Biochemist: The target is a fimbrial protein from Enterobacteriaceae: MKKLIVASAMAMAMTSGSAMASQGEIEFFGNVTAQTCDIEAEVNGAVNKIIQLGTATVNGEANPVDFVLKAKDPAACTEADKLGAHVTWAGNLTTDGIGNQNGSAVGAHVELKAKNAKTGFDKPVSNAVTMIEFEQGKLAGDGLQFTAQLKGGATAGDYLSAVAYAVTYQ

The starting nanobody, numbered sequentially along its chain, is: EVQLVESGGGLVQAGGSLRLSCAASGFTGSFFFSGWYRQAPGKQRVVVAWITSNGITFYPDSVKGRFTISRDNAKNTVYLQMNSLKPEDTAVYYCAKASRDDPGDMHWGQGTQVTVSS

Co-folded model of the target and the binder:
């Protein structure tokens, strides 16, 4: 009983397992930037604003999860796609990436990177790197491609966070 | 140049309330994101609330139910209503805003001190 109380203080959300692990979720909140060109997030080919990040061990990593920001209606985005998309991220951004906003896994964070951004925009999103540029034509093609990867800190528990984004065309 | 000016900080007893304001000037576009962050002595700056231009709000559990973020679009001002204040809420509170029109940076205010006495 007293041993469980000590373990419960460290891993209240994860008390059933023998592994020291963090499990995570991130929710995306988009902002419409073109009057007719709406953007939505897709995970595994389906529209979804929530990414299940899987499990990372303490100081370890989960598998990366792919997602895409795509035109809701590609025909409505033809003029916007003749320009380059700029995706600006905001939220609990830290030097490590997207910090844990709700959850017990202190030190856990998400590494968010674009897969098909312009050369020089492949660094992870952070409090120093908030905007990612894409070449023209990416919206009509494979979309604006990203990975999200949960990184564990020293403390096991849940990672729960959210980010806001805006897309502009320049 | 974008300038964010916080106001409304001060000294308050535990259980009390304060309302912080953040007014933006020097900007002709709109902000898609406005947030309040705090930094206690010796600690990292952390988020306490944010709101998007379409009204989505987010709070960490430590302040949920006690703090409310809101905005006045006509005044380009964001507010933080802080109720049921606790000594652990003592920190410098910073306003931050992000714009579609200047997507390279989040803009920060100078901070306002909030001190909650027991």

Structural biologist: All structures and binding outcomes here are computed predictions, not measurements.

Biochemist: Does serine in place of the binder's Trp50 compromise recognition of the target?

Structural biologist: Yes, predicted recognition is severely compromised. This CDR2 tryptophan rests against target Phe29 and Ala162, and with serine no reliable binding mode emerges. Serine is probably too small and polar to cover that hydrophobic patch.

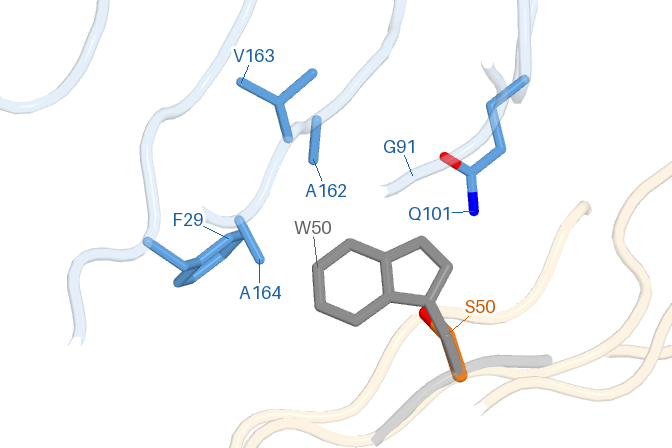
Serine (orange) in place of Trp50 (gray), overlaid on the starting pose near target Phe29 and Ala162 (blue). In every panel, a dashed line is a polar contact in that particular model; the text counts only contacts that most of the models share.

Biochemist: What is the expected outcome of tyrosine in place of Phe33?

Structural biologist: Probably improved binding, and this design becomes the current lead. Either ring at this CDR1 position contacts target Ala90 and Gly91, but the neighbouring binder Phe32 gains a backbone hydrogen bond to target Asn31, which may contribute.

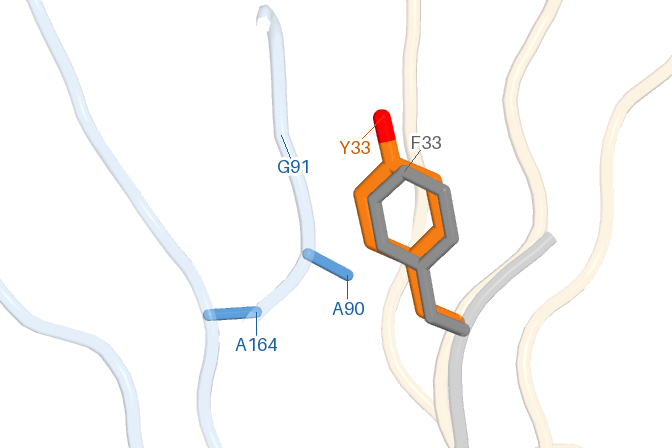
Tyrosine in place of Phe33, beside target Ala90 and Gly91.

Biochemist: Is the design with threonine in place of Ala98 a better binder than the current lead?

Structural biologist: No, it is predicted to be far poorer. Alanine in CDR3 grazes target Ala90, while threonine makes no lasting contact. Binder Trp50 and Pro103 gain contacts, but Arg100 loses target Thr168, so the branched side chain may shift the loop.

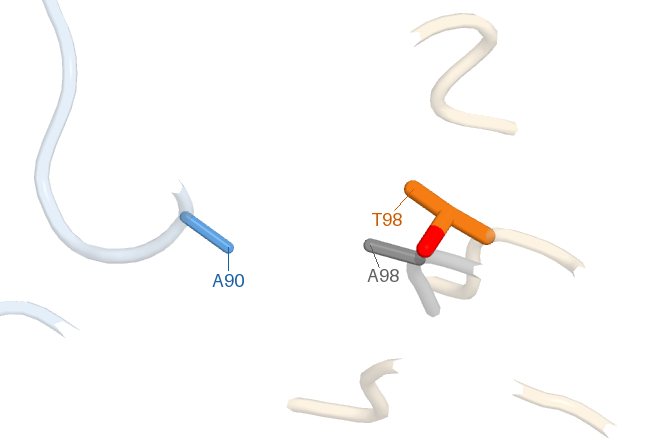
Threonine in place of Ala98, near target Ala90.

Biochemist: Does asparagine in place of Phe32 weaken or strengthen the binder's grip?

Structural biologist: It greatly weakens the predicted grip. The CDR1 ring lies against target Asn31, Thr88, Ala90, Ala164, Tyr165 and Ala166. Asparagine gives no dependable complex, probably because a small amide cannot cover that surface.

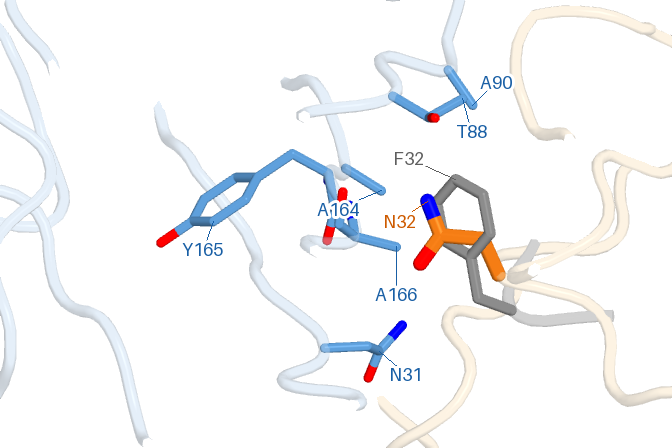
Asparagine in place of Phe32, overlaid on the lead's pose near target Ala90 and Tyr165.

Biochemist: Would threonine in place of Phe32 make the binder better?

Structural biologist: Probably not; it looks far worse. The binder cannot be placed reliably, suggesting that threonine also lacks the ring's reach across the target's strands.

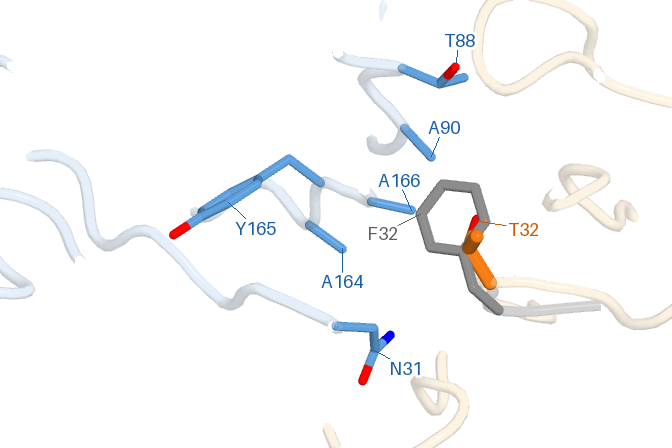
Threonine in place of Phe32, overlaid on the lead's pose near target Thr88 and Ala166.

Biochemist: With Tyr33 present, does serine in place of Trp50 compromise recognition?

Structural biologist: Yes, predicted recognition again suffers badly, with no convincing pose. Tyr33 apparently cannot compensate for losing the ring against target Phe29 and Ala162.

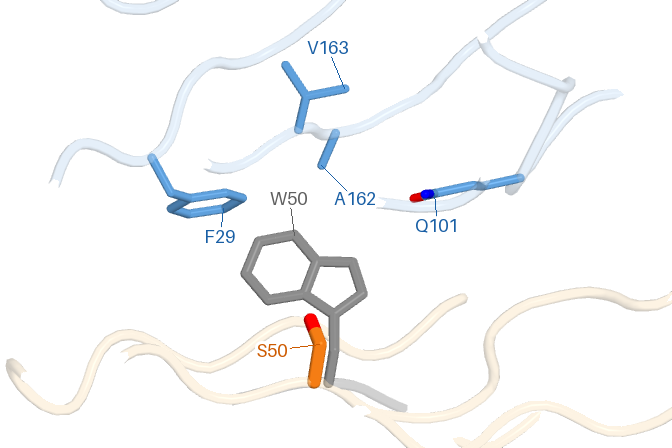
Serine in place of Trp50, near target Phe29 and Ala162.

Biochemist: What should we expect from valine in place of Arg100?

Structural biologist: Probably improved binding, so Val100 joins Tyr33 in the current lead. Both side chains contact target Thr33 and Thr168 from CDR3. Arginine's charge seems dispensable, though the contacts don't explain the gain.

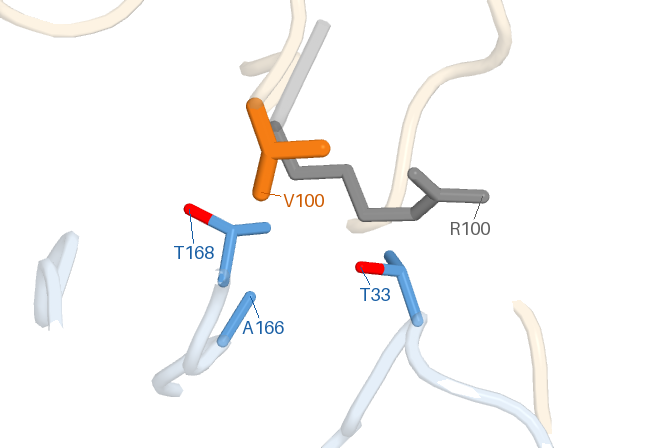
Valine in place of Arg100, beside target Thr33 and Thr168.

Biochemist: Is the design with isoleucine in place of Phe32 and phenylalanine in place of Trp50 a better binder?

Structural biologist: No, it is modelled as far poorer, without a trustworthy pose. The ring over target Ala90 and Tyr165 disappears while the ring against target Phe29 shrinks. Either loss could be responsible.

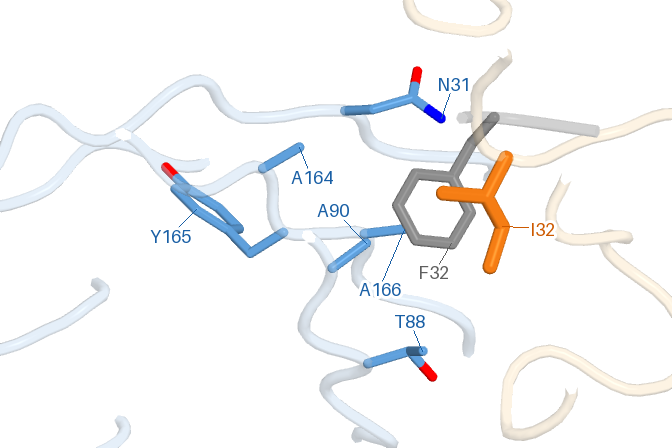
Isoleucine in place of Phe32, near target Ala90 and Tyr165.

Biochemist: Does isoleucine in place of Ala98 weaken or strengthen the grip?

Structural biologist: It weakens the computed grip. Where alanine skims target Ala90, isoleucine reaches target Thr88, which also gains a hydrogen bond with binder Pro103's backbone. However, binder Phe32, Tyr33 and Val100 lose target Ala90, Gly91 and Thr168 respectively, suggesting that the bulk displaces them.

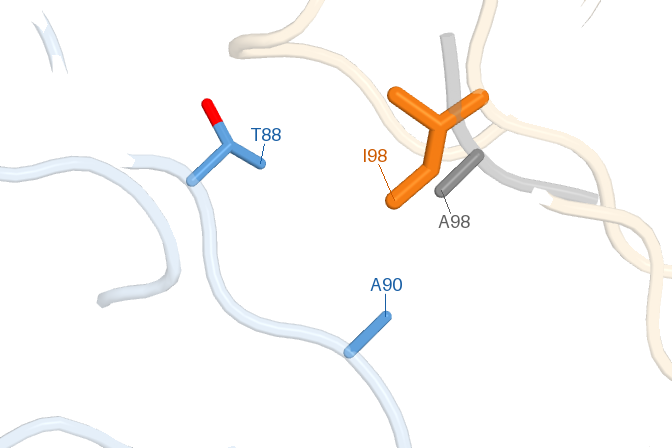
Isoleucine in place of Ala98, near target Thr88 and Ala90.

Biochemist: Would phenylalanine in place of Tyr33 make the binder better?

Structural biologist: Probably not; predicted binding looks unchanged, and Tyr33 stays. Both rings meet target Ala90 and Gly91, and binder Trp50 gains a hydrogen bond to target Gln101. The hydroxyl seems to matter little in this background.

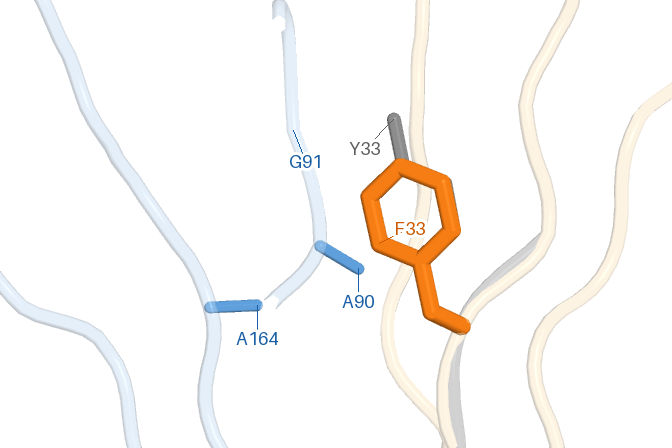
Phenylalanine in place of Tyr33, beside target Ala90 and Gly91.

Biochemist: Do methionine in place of Phe32 and glutamine in place of Tyr33 compromise recognition?

Structural biologist: Yes, predicted recognition falls sharply, and no clear binding mode remains. Both rings around target Ala90 become flexible chains, though their separate effects cannot be read from this design.

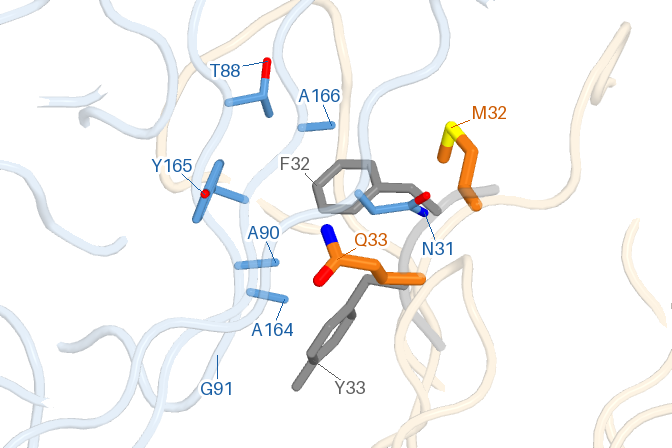
Methionine in place of Phe32 and glutamine in place of Tyr33, overlaid on the lead's pose near target Ala90.

Biochemist: What is expected of methionine in place of Phe32 alone?

Structural biologist: Probably greatly diminished binding. This edit suffices to leave the pose uncertain. Methionine is hydrophobic, so the surface around target Ala90 and Tyr165 may need a flat ring as well.

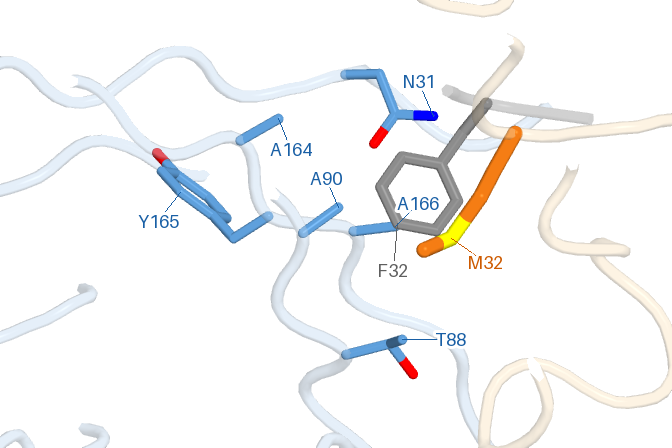
Methionine in place of Phe32, near target Ala90 and Tyr165.

Biochemist: Is the design with tyrosine in place of Asn54 better than the current lead?

Structural biologist: No, it is a poorer binder in the prediction. Asparagine in CDR2 only brushes target Gly30 and Asn31, whereas tyrosine leans on Asn31 and hydrogen-bonds to target Val32's backbone. These added contacts leave the decline unexplained.

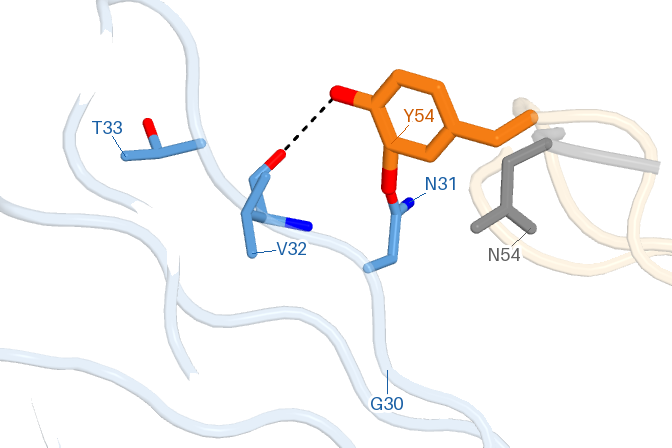
Tyrosine in place of Asn54, beside target Asn31 and Val32.

Biochemist: Does leucine in place of Phe32 loosen or tighten the grip?

Structural biologist: It is predicted to loosen it greatly, leaving no credible pose. Branched leucine presumably cannot reproduce the ring's broad contact with target Thr88, Ala90 and Tyr165.

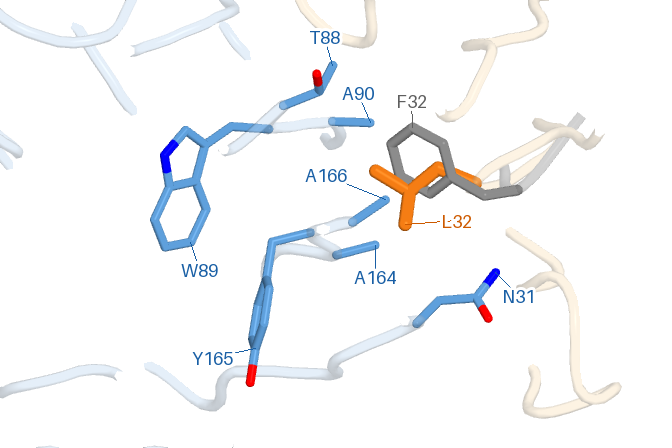
Leucine in place of Phe32, overlaid on the lead's pose near target Thr88 and Tyr165.

Biochemist: Would tryptophan in place of Phe32 and glutamate in place of Val100 make the binder better?

Structural biologist: Probably, yes; predicted binding improves, and both enter the current lead. Tryptophan keeps phenylalanine's contacts and adds target Ala164, while binder Tyr33 trades target Gly91 for Ala164. Glutamate loses target Thr33 and scarcely reaches Thr168. The larger ring is a plausible cause, but neither edit is isolated.

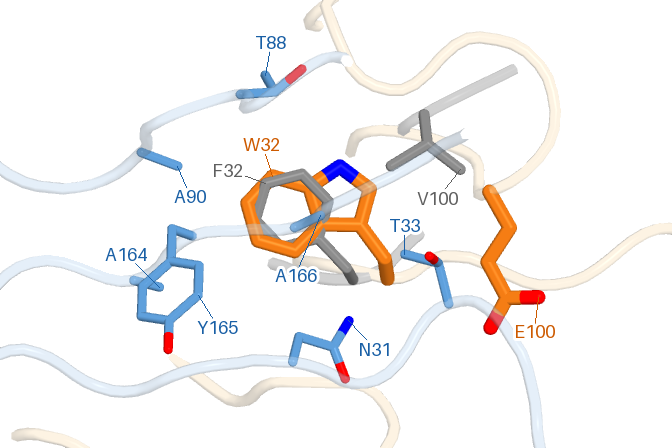
Tryptophan in place of Phe32 and glutamate in place of Val100, near target Thr33 and Ala164.

Biochemist: Does arginine in place of Tyr33 compromise recognition?

Structural biologist: Yes, severely, according to the prediction. Tyrosine covers target Ala90 and Ala164, whereas arginine yields no reliable complex. Those methyl groups probably make poor partners for a charge.

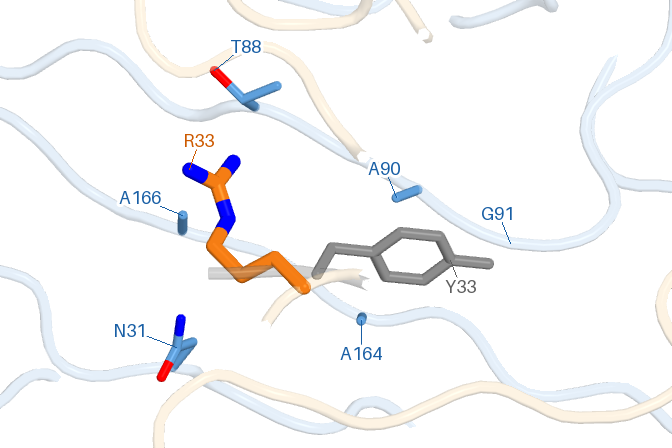
Arginine in place of Tyr33, overlaid on the lead's pose near target Ala90 and Ala164.

Biochemist: What is the expected outcome of phenylalanine in place of Trp32 and threonine in place of Tyr33?

Structural biologist: Probably much diminished binding, with the pose unresolved. Both side chains over target Ala90 and Ala164 shrink. Earlier leads tolerate Phe32, which casts suspicion on the threonine without proving it responsible.

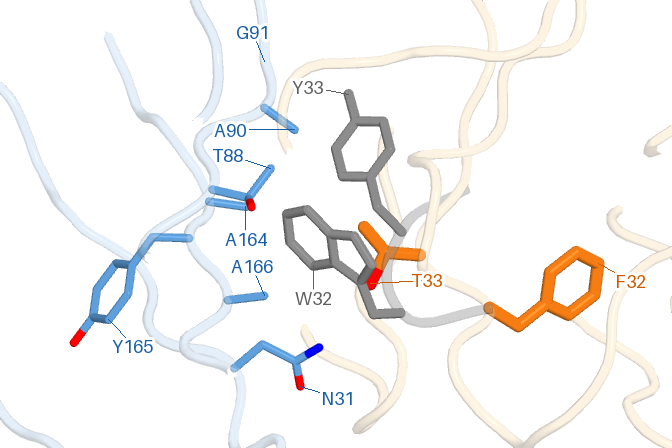
Phenylalanine in place of Trp32 and threonine in place of Tyr33, overlaid on the lead's pose near target Ala90 and Ala164.

Biochemist: Does the design with serine in place of Trp50 and aspartate in place of Ile56 show enhanced affinity?

Structural biologist: No, predicted affinity is diminished. Serine keeps target Phe29 but loses Ala162, Val163 and Ala164, and aspartate only grazes Phe29, where isoleucine sits snugly. Binder Val47 also loses target Asn92. Binder Thr52 and Phe58 now meet Phe29, perhaps cushioning the loss.

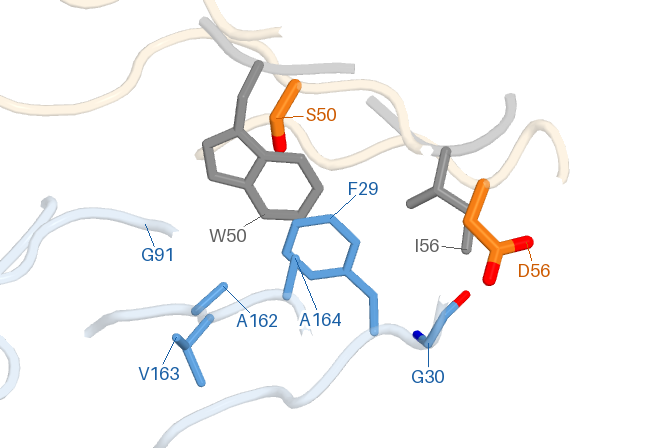
Serine in place of Trp50 and aspartate in place of Ile56, near target Phe29 and Ala162.

Biochemist: Which design ranks best overall?

Structural biologist: The one carrying Trp32, Tyr33 and Glu100. It is predicted to bind far better than the start, with moderate confidence in its interface: EVQLVESGGGLVQAGGSLRLSCAASGFTGSFWYSGWYRQAPGKQRVVVAWITSNGITFYPDSVKGRFTISRDNAKNTVYLQMNSLKPEDTAVYYCAKASEDDPGDMHWGQGTQVTVSS

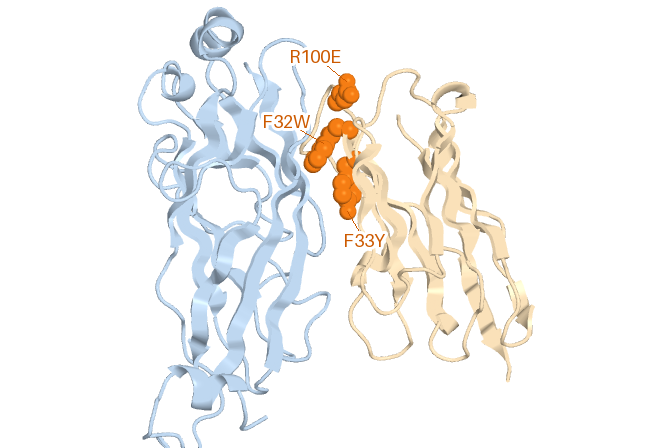
The final complex, with the target pale blue, the binder pale orange and side chains differing from the start as orange spheres.

Biochemist: What does this target want from a binder?

Structural biologist: The predictions favor aromatic rings over its alanine-rich strands. On the binder, that means tryptophan or phenylalanine at 32, tyrosine or phenylalanine at 33, and tryptophan at 50, which joins Ile56 against target Phe29. Binder Tyr37, Val47, Phe58 and Asp61 add contacts with the target loops bearing Gly91, Asn92, Gln101 and Asn102, though no edit probes them.

They also favor keeping the binder's small Ala98 and Asn54, while position 100 accepts valine or, alongside Trp32, glutamate. They disfavor nonaromatic side chains at 32, even hydrophobic ones, as well as arginine at 33, serine at 50, tyrosine at 54 and branched side chains at 98.